# Fitting a minibinder along the strand edge of a UspA domain

An exposed strand edge poses a mixed chemical problem. Its backbone needs precisely placed hydrogen-bond partners, while the hydrophobic side chains beside it need shelter from water. On this target, a UspA domain-containing protein from Rhodobacterales, charged residues also border the site.

Target sequence: MFDNVLLPIDLNHQASWEKALPMGLKLSGTNGTLHLLGIVHDLGAAAIASYLPDGFEERALQKMKADLDAFIAEKLPAGAKAEAHVGHGHVPEHILSAARDLGADVIVMASHPPDELMTFLVGSHADRVVRHADRPVLVVR

Starting sequence of the 84-residue minibinder: MKFDFTEVAKFVSERGSIRKYETDVLGFRVILLKDSKRKSDTYILEDLKTGEIVYIITRNVDKANISEEETNDLLEAMIEMAAQ

This is the structural model for those sequences.
Amino acid sequence: MFDNVLLPIDLNHQASWEKALPMGLKLSGTNGTLHLLGIVHDLGAAAIASYLPDGFEERALQKMKADLDAFIAEKLPAGAKAEAHVGHGHVPEHILSAARDLGADVIVMASHPPDELMTFLVGSHADRVVRHADRPVLVVR
Amino acid sequence: MKFDFTEVAKFVSERGSIRKYETDVLGFRVILLKDSKRKSDTYILEDLKTGEIVYIITRNVDKANISEEETNDLLEAMIEMAAQ
């Protein structure tokens, strides 16, 4: 079993965690920690970001953190060791940096619909993580 | 269960830079593709009943330094989860 397991999830898309969450819990086991990573996509063009109220991004991150904490309380077994993490940026780079910063031993993530052969096996978002990861990636189909 | 892929795996083929190994366990096939050009190991779990791929484990061998025991732990977890 692994001391630190990273599981990127999107709470708005059940497919991102429905099959991957049980696998993440199995890998972390009794003594390991499951790290749930919530990702707020970049807002797109930098010009749009400049029109947002001061503190908007901080409040969005704090809301996502609270939503992930509630998700842990609702969906994970009592006594499971889990931590919620949030951030924003490009999804693959955010996942890779979180894995390094948290000392993740393995990254568990769901696949996405394919557009090429290797992407067919692992999914489009996972393919970008897989190409650059410095730890194992387990892809749940 | 205890599963040691290196003890049970059989060489299947080598085409170009890719060496393929496999073994069957509990109605699943574990396939290892070792790509010497890309420096990657890819494990694929195939359900022999349906022909579907259930799990994939990838490792960049020049970047991800995990033990053989840790590798077998990942393989055991995916077989056990798929067998439920």

The binder lays its fifth strand along the target's Val137 and Val139, backbone to backbone, while its helix covers the target's Phe2, Met23, Lys26 and Leu27. Each variant mutates the best binder so far, the incumbent, and is compared with it. Every gain, loss or tie below, like every structure, is computed rather than measured.

## p.Ala77Lys

What happens when lysine replaces Ala77, a small helix residue resting against the target's Lys26? Predicted binding is weaker, and the incumbent stays. The model cannot place this variant reliably, so its contacts are unknown. A long, positive side chain may both crowd and repel the target's lysine.

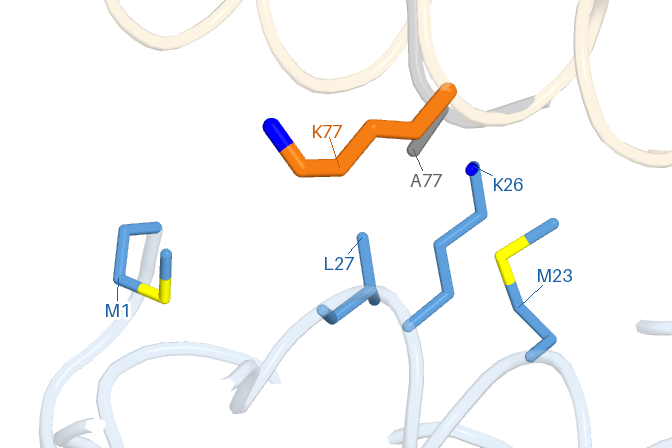
The p.Ala77Lys site, with the old side chain in gray, the new one in orange, and target residues including Lys26 and Leu27 in blue. In every panel, a dashed line is a polar contact in that particular model; the description keeps to bonds found in a majority of the models.

## p.Thr58Met

The binder's Thr58 touches the target's Val130 and pairs with the backbone of target Val137. How does methionine fare in this strand position? Predicted binding is stronger, making this the new incumbent.

Met58 keeps those contacts and reaches the target's Val122, so extra hydrophobic burial may be the reason. Its neighbours also shift: binder Arg59 meets target Pro136, and binder Asn60 bonds to the target backbone at Arg131 instead of Val130 and Ala133.

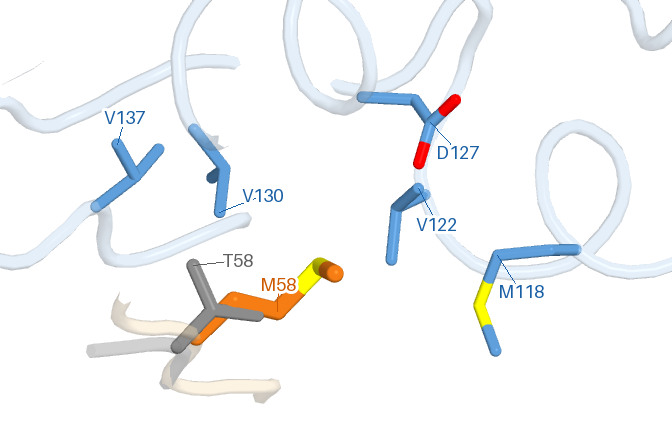
The p.Thr58Met mutation beside the target's Val122, Val130 and Val137.

## p.Ile57Leu

Does the branching of Ile57 matter where the binder strand leans on the target's Leu138? With leucine, predicted binding is about the same, and the mutation is not kept. Leu57 touches the same partner, suggesting that either hydrophobic shape fits.

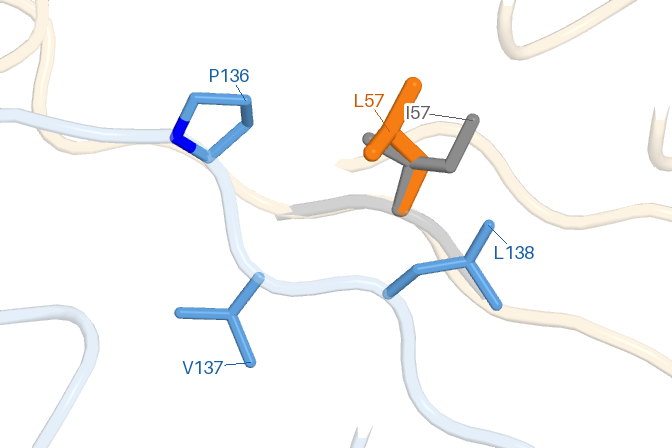
The p.Ile57Leu mutation near the target's Pro136, Val137 and Leu138.

## p.Ile53Asp, p.Tyr55Phe and p.Glu80Gln

In the binder, loop residue Ile53 grazes the target's Leu121 and Arg141, strand residue Tyr55 covers the target's Met23 and Val140, and helix residue Glu80 forms a salt bridge with target Lys26. What if they become aspartate, phenylalanine and glutamine? Predicted binding is much weaker, so the incumbent stands.

Asp53 gains a salt bridge to target Arg141, and Phe55 adds target Leu138 to its partners. However, Gln80 loses the bridge to the lysine, and binder Ile56 and Ile57 slip off the target's Val122 and Leu138. This variant cannot show which mutation is responsible.

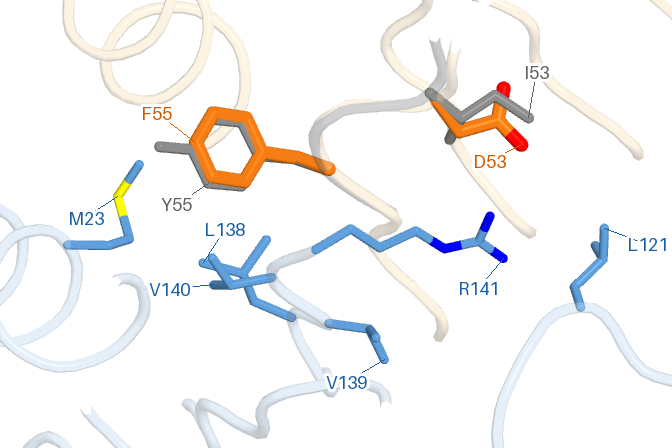
The p.Tyr55Phe and p.Ile53Asp mutations with the target's Met23, Leu138, Val140 and Arg141.

## p.Arg59Ile

How does isoleucine compare with the strand's Arg59, which lies against the target's Pro136? Predicted binding hardly moves, and arginine stays. Ile59 only brushes the target's Val130 and Pro136. The binder's Asn60 and Asn65 gain hydrogen bonds to the target backbone while its Ala64 loses contact, changes that may cancel out.

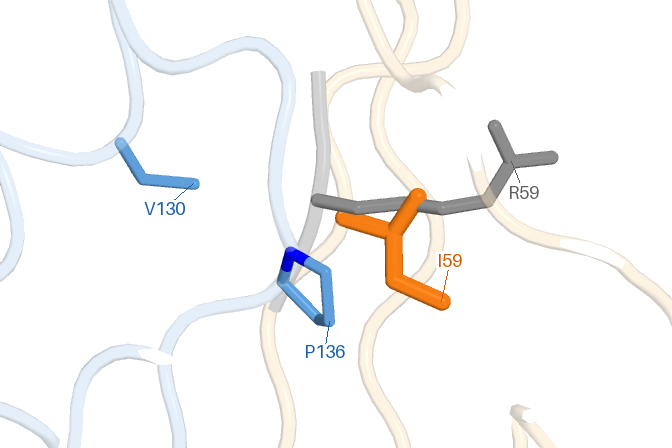
The p.Arg59Ile mutation next to the target's Val130 and Pro136.

## p.Ile56Trp and p.Met78Ile

The binder strand's Ile56 nestles among the target's Leu121, Val122 and Arg141 and pairs with target Val139, while Met78 reaches from the binder helix to target Leu138. What do tryptophan and isoleucine do in their places? They make predicted binding much weaker and are dropped.

No trustworthy arrangement of the complex emerges. Tryptophan may be too bulky, and β-branched isoleucine may suit the helix poorly, but the effects cannot be separated.

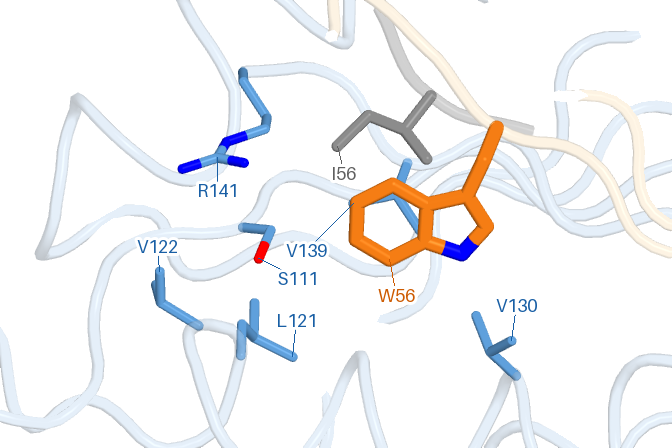
The p.Ile56Trp mutation among the target's Leu121, Val122, Val139 and Arg141.

## p.Tyr55Phe

What follows from removing only the hydroxyl of Tyr55, the binder residue lying over the target's Met23 and Val140? Predicted binding becomes much weaker, and tyrosine stays.

The variant has no reliable docked position, and the incumbent's contacts do not explain why the hydroxyl matters. Still, this mutation alone could account for the loss in the earlier triple variant.

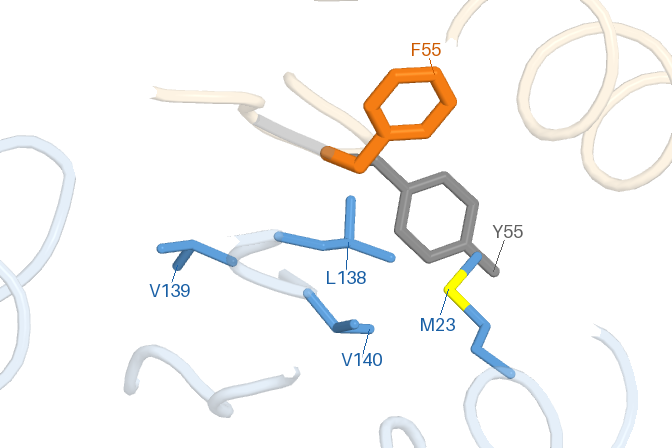
The p.Tyr55Phe mutation with the target's Met23, Leu138 and Val140.

## p.Met81Tyr

Near the end of the binder helix, Met81 fits against the target's Pro22, Met23 and Lys26. How does tyrosine do there? The result is much weaker predicted binding, so methionine is retained.

Tyr81 loses the lysine contact, as does binder Ala77, and the binder's Glu70 and Asp73 leave the target's Phe2. The rigid ring probably displaces a helix that flexible methionine allows to settle.

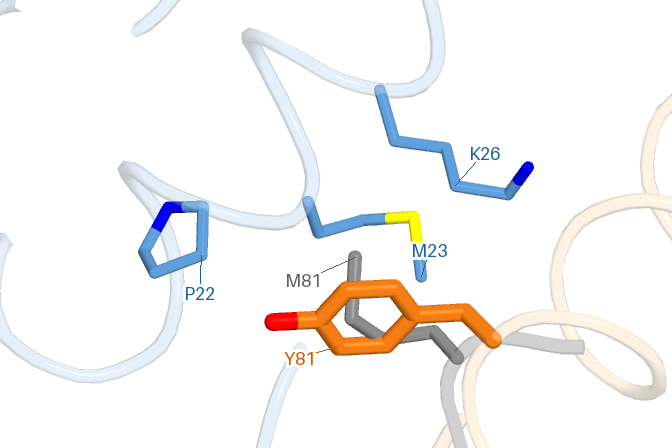
The p.Met81Tyr mutation facing the target's Pro22, Met23 and Lys26.

## p.Val54Pro and p.Arg59Ile

Just before the binder strand, Val54 makes a backbone hydrogen bond with the target's Arg141, while binder Arg59 touches target Pro136. What comes of proline and isoleucine here? Predicted binding is stronger, and both join the incumbent.

Both keep their partners, and the backbone of binder Ile53 now bonds to target Arg141. The binder's Asn60, Ala64 and Asn65 change as they did with p.Arg59Ile alone. Since that variant was neutral, proline seems to make the difference, alone or with isoleucine, perhaps by stiffening the loop in a shape suited to pairing.

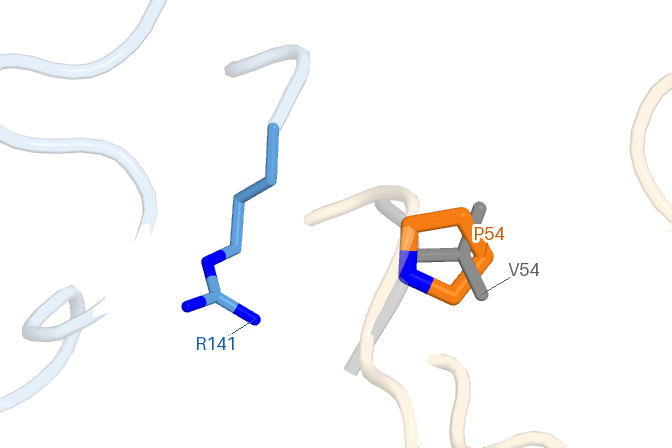
The p.Val54Pro mutation beside the target's Arg141.

## p.Ile57Leu, p.Met58Thr and p.Glu70Arg

The binder's Ile57 and Met58 now touch the target's Leu138 and Val130, respectively. On the binder helix, Glu70 contacts target Phe2 and forms a salt bridge with target Arg135. What if they become leucine, threonine and arginine? Predicted binding is much stronger, and all are carried forward.

Leu57 and Thr58 keep the same partners. Arg70 gives up the salt bridge but stays on the phenylalanine and hydrogen-bonds to the backbone of target Met1. Binder Asn60 also returns from target Arg131 to target Ala133. Leucine alone was neutral and methionine earlier beat threonine, so the gain may come from arginine or from the combination in this new setting.

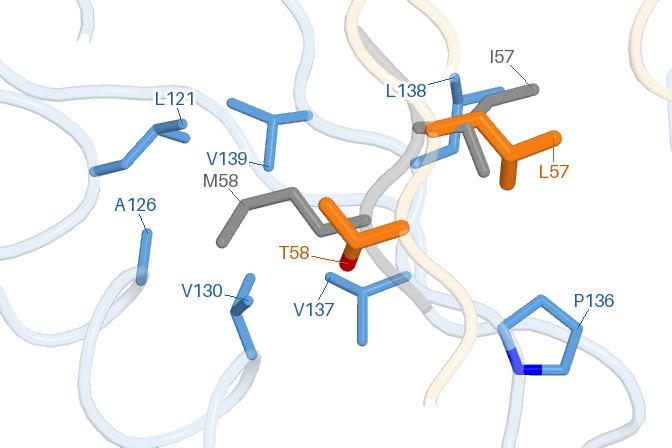
The p.Met58Thr and p.Ile57Leu mutations near the target's Val130, Val137 and Leu138.

## p.Pro54Asp and p.Met81Arg

How do charged residues fare in place of Pro54, which pairs with the target's Arg141, and of binder Met81, which touches the target's Pro22, Met23 and Lys26? Predicted binding is essentially unchanged, and neither is adopted.

Asp54 preserves the backbone bond, and Arg81 loses only target Pro22. Arginine's flexible stem may imitate methionine better than a ring does, although the mutations could be offsetting each other.

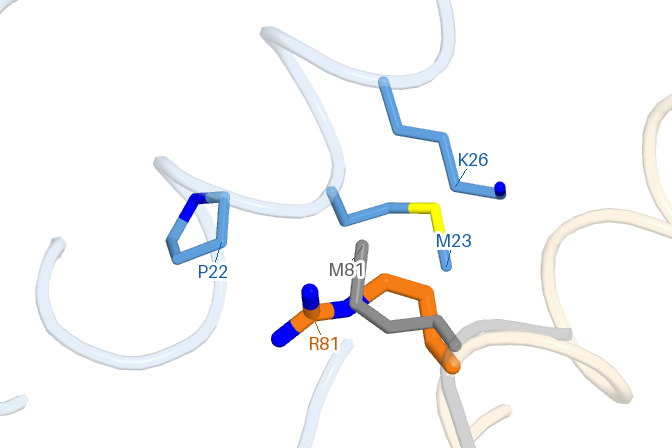
The p.Met81Arg mutation with the target's Pro22, Met23 and Lys26.

## p.Arg70Leu

The binder's Arg70 touches the target's Phe2 and bonds to the backbone of target Met1. What changes with leucine? Predicted binding holds level, so arginine remains.

Leu70 keeps the phenylalanine contact without the hydrogen bond, while the binder's Lys63 and Ala64 pick up contacts with the target's Arg131 and Asp134. A positive charge therefore seems dispensable here.

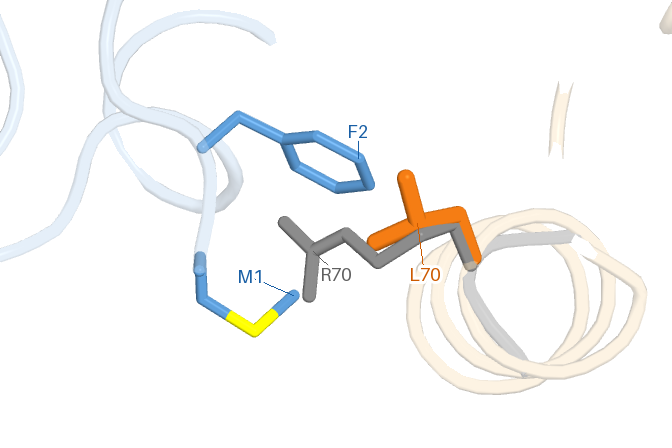
The p.Arg70Leu mutation next to the target's Met1 and Phe2.

## p.Ile56Val and p.Leu57Phe

In the binder strand, Ile56 rests on the target's Leu121, and its neighbour Leu57 on the target's Leu138. What if the first shrinks to valine and the second grows to phenylalanine? Weaker predicted binding leaves the incumbent in place.

Val56 still pairs with target Val139 but no longer reaches the leucine, while Phe57 keeps its partner. Lost burial or an awkward ring could each contribute.

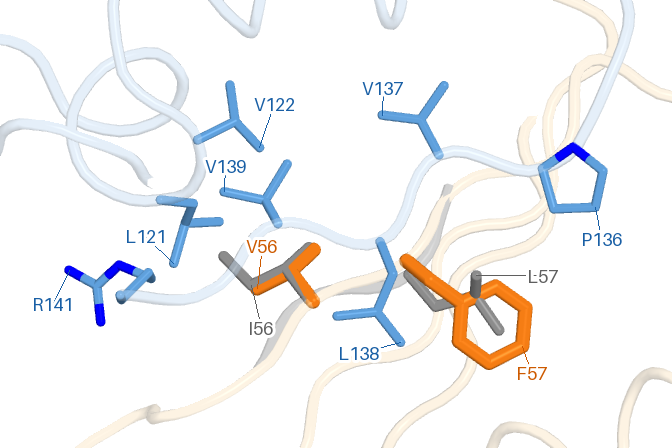
The p.Ile56Val and p.Leu57Phe mutations with the target's Leu121, Leu138 and Val139.

## p.Glu80Trp

What does tryptophan do in place of Glu80, the helix residue salt-bridged to the target's Lys26? It leaves predicted binding about the same and is not kept. Trp80 lies against the lysine, which binder Ala77 no longer touches. Contact between the ring and the lysine's side chain may make up for the lost charge pair.

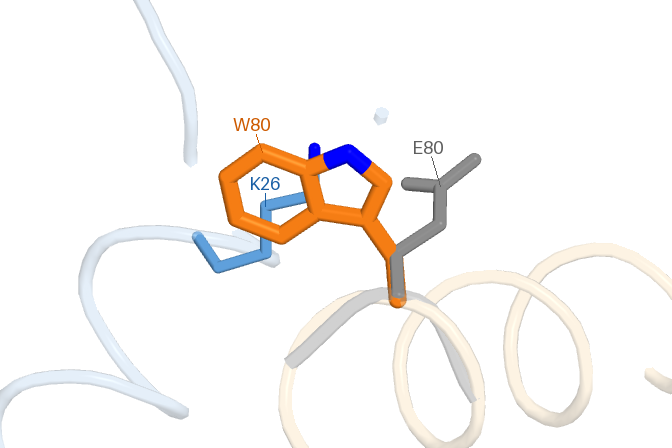
The p.Glu80Trp mutation beside the target's Lys26.

## p.Lys20Glu

Lys20, on the binder's second strand, has no lasting contact with the target. Does reversing its charge matter? Predicted binding is stronger, and glutamate enters the incumbent.

The contacts do not explain this: Glu20 also stays clear of the target, and binder Ile56 even loses its contact with target Leu121. An effect on the binder's fold or on long-range electrostatics is possible.

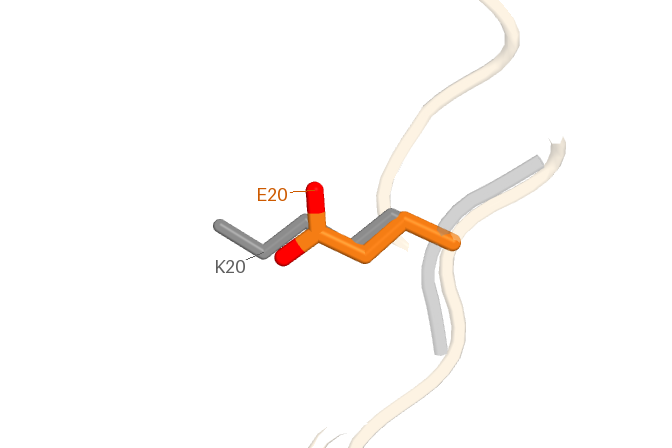
The p.Lys20Glu mutation, with no target residue near enough to be drawn.

## p.Glu80Tyr

How does tyrosine compare with the binder's Glu80, still paired by charge with the target's Lys26? There is no clear change in predicted binding, and glutamate stays. Like tryptophan, Tyr80 rests on the lysine while binder Ala77 loses touch with it, again suggesting that a ring can stand in for the salt bridge.

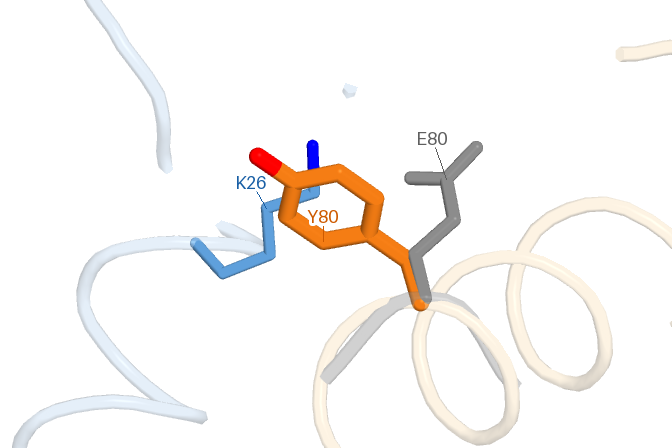
The p.Glu80Tyr mutation next to the target's Lys26.

## The resulting design

The best design overall is the incumbent formed by p.Lys20Glu: MKFDFTEVAKFVSERGSIREYETDVLGFRVILLKDSKRKSDTYILEDLKTGEIPYILTINVDKANISEERTNDLLEAMIEMAAQ

It differs from the start by p.Lys20Glu, p.Val54Pro, p.Ile57Leu, p.Arg59Ile and p.Glu70Arg. Its predicted binding is much stronger than the starting design's, and its interface is modelled with confidence.

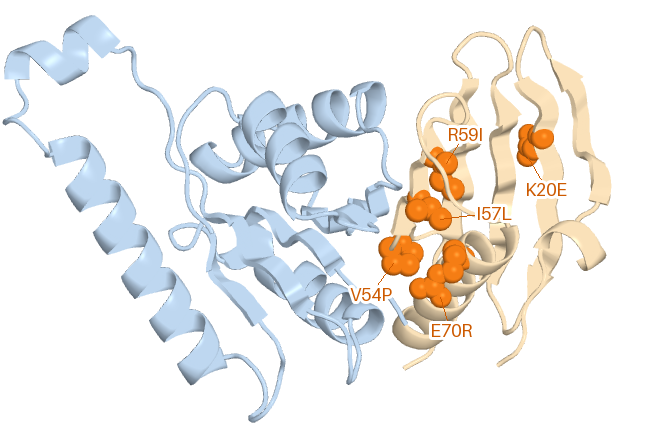
The whole final complex, with the target in pale blue, the binder in pale orange, and side chains that differ from the start as orange spheres.

## What this target wants from a binder

The predictions favor a binder whose backbone at positions 54, 56 and 58 pairs with the target's Arg141, Val139 and Val137, with proline at 54 leading into the strand. Along that strand they favor tyrosine at 55, isoleucine at 56, and leucine or isoleucine at 57. Threonine or methionine can serve at 58, and arginine or isoleucine at 59, while Asn60 ties the strand's end to the target backbone.

On the binder helix, the favored design has Leu74 against the target's Phe2 and Leu27, Met78 against target Leu138, a small residue at 77 and a flexible chain at 81. Position 70 accepts arginine or leucine, and position 80 accepts glutamate, tryptophan or tyrosine. Away from the interface, glutamate is preferred to lysine at 20.

The predictions argue against removing the hydroxyl of the binder's Tyr55, placing lysine at 77 or putting tyrosine at 81. Resizing Ile56 also looks risky, though that evidence comes only from combined mutations.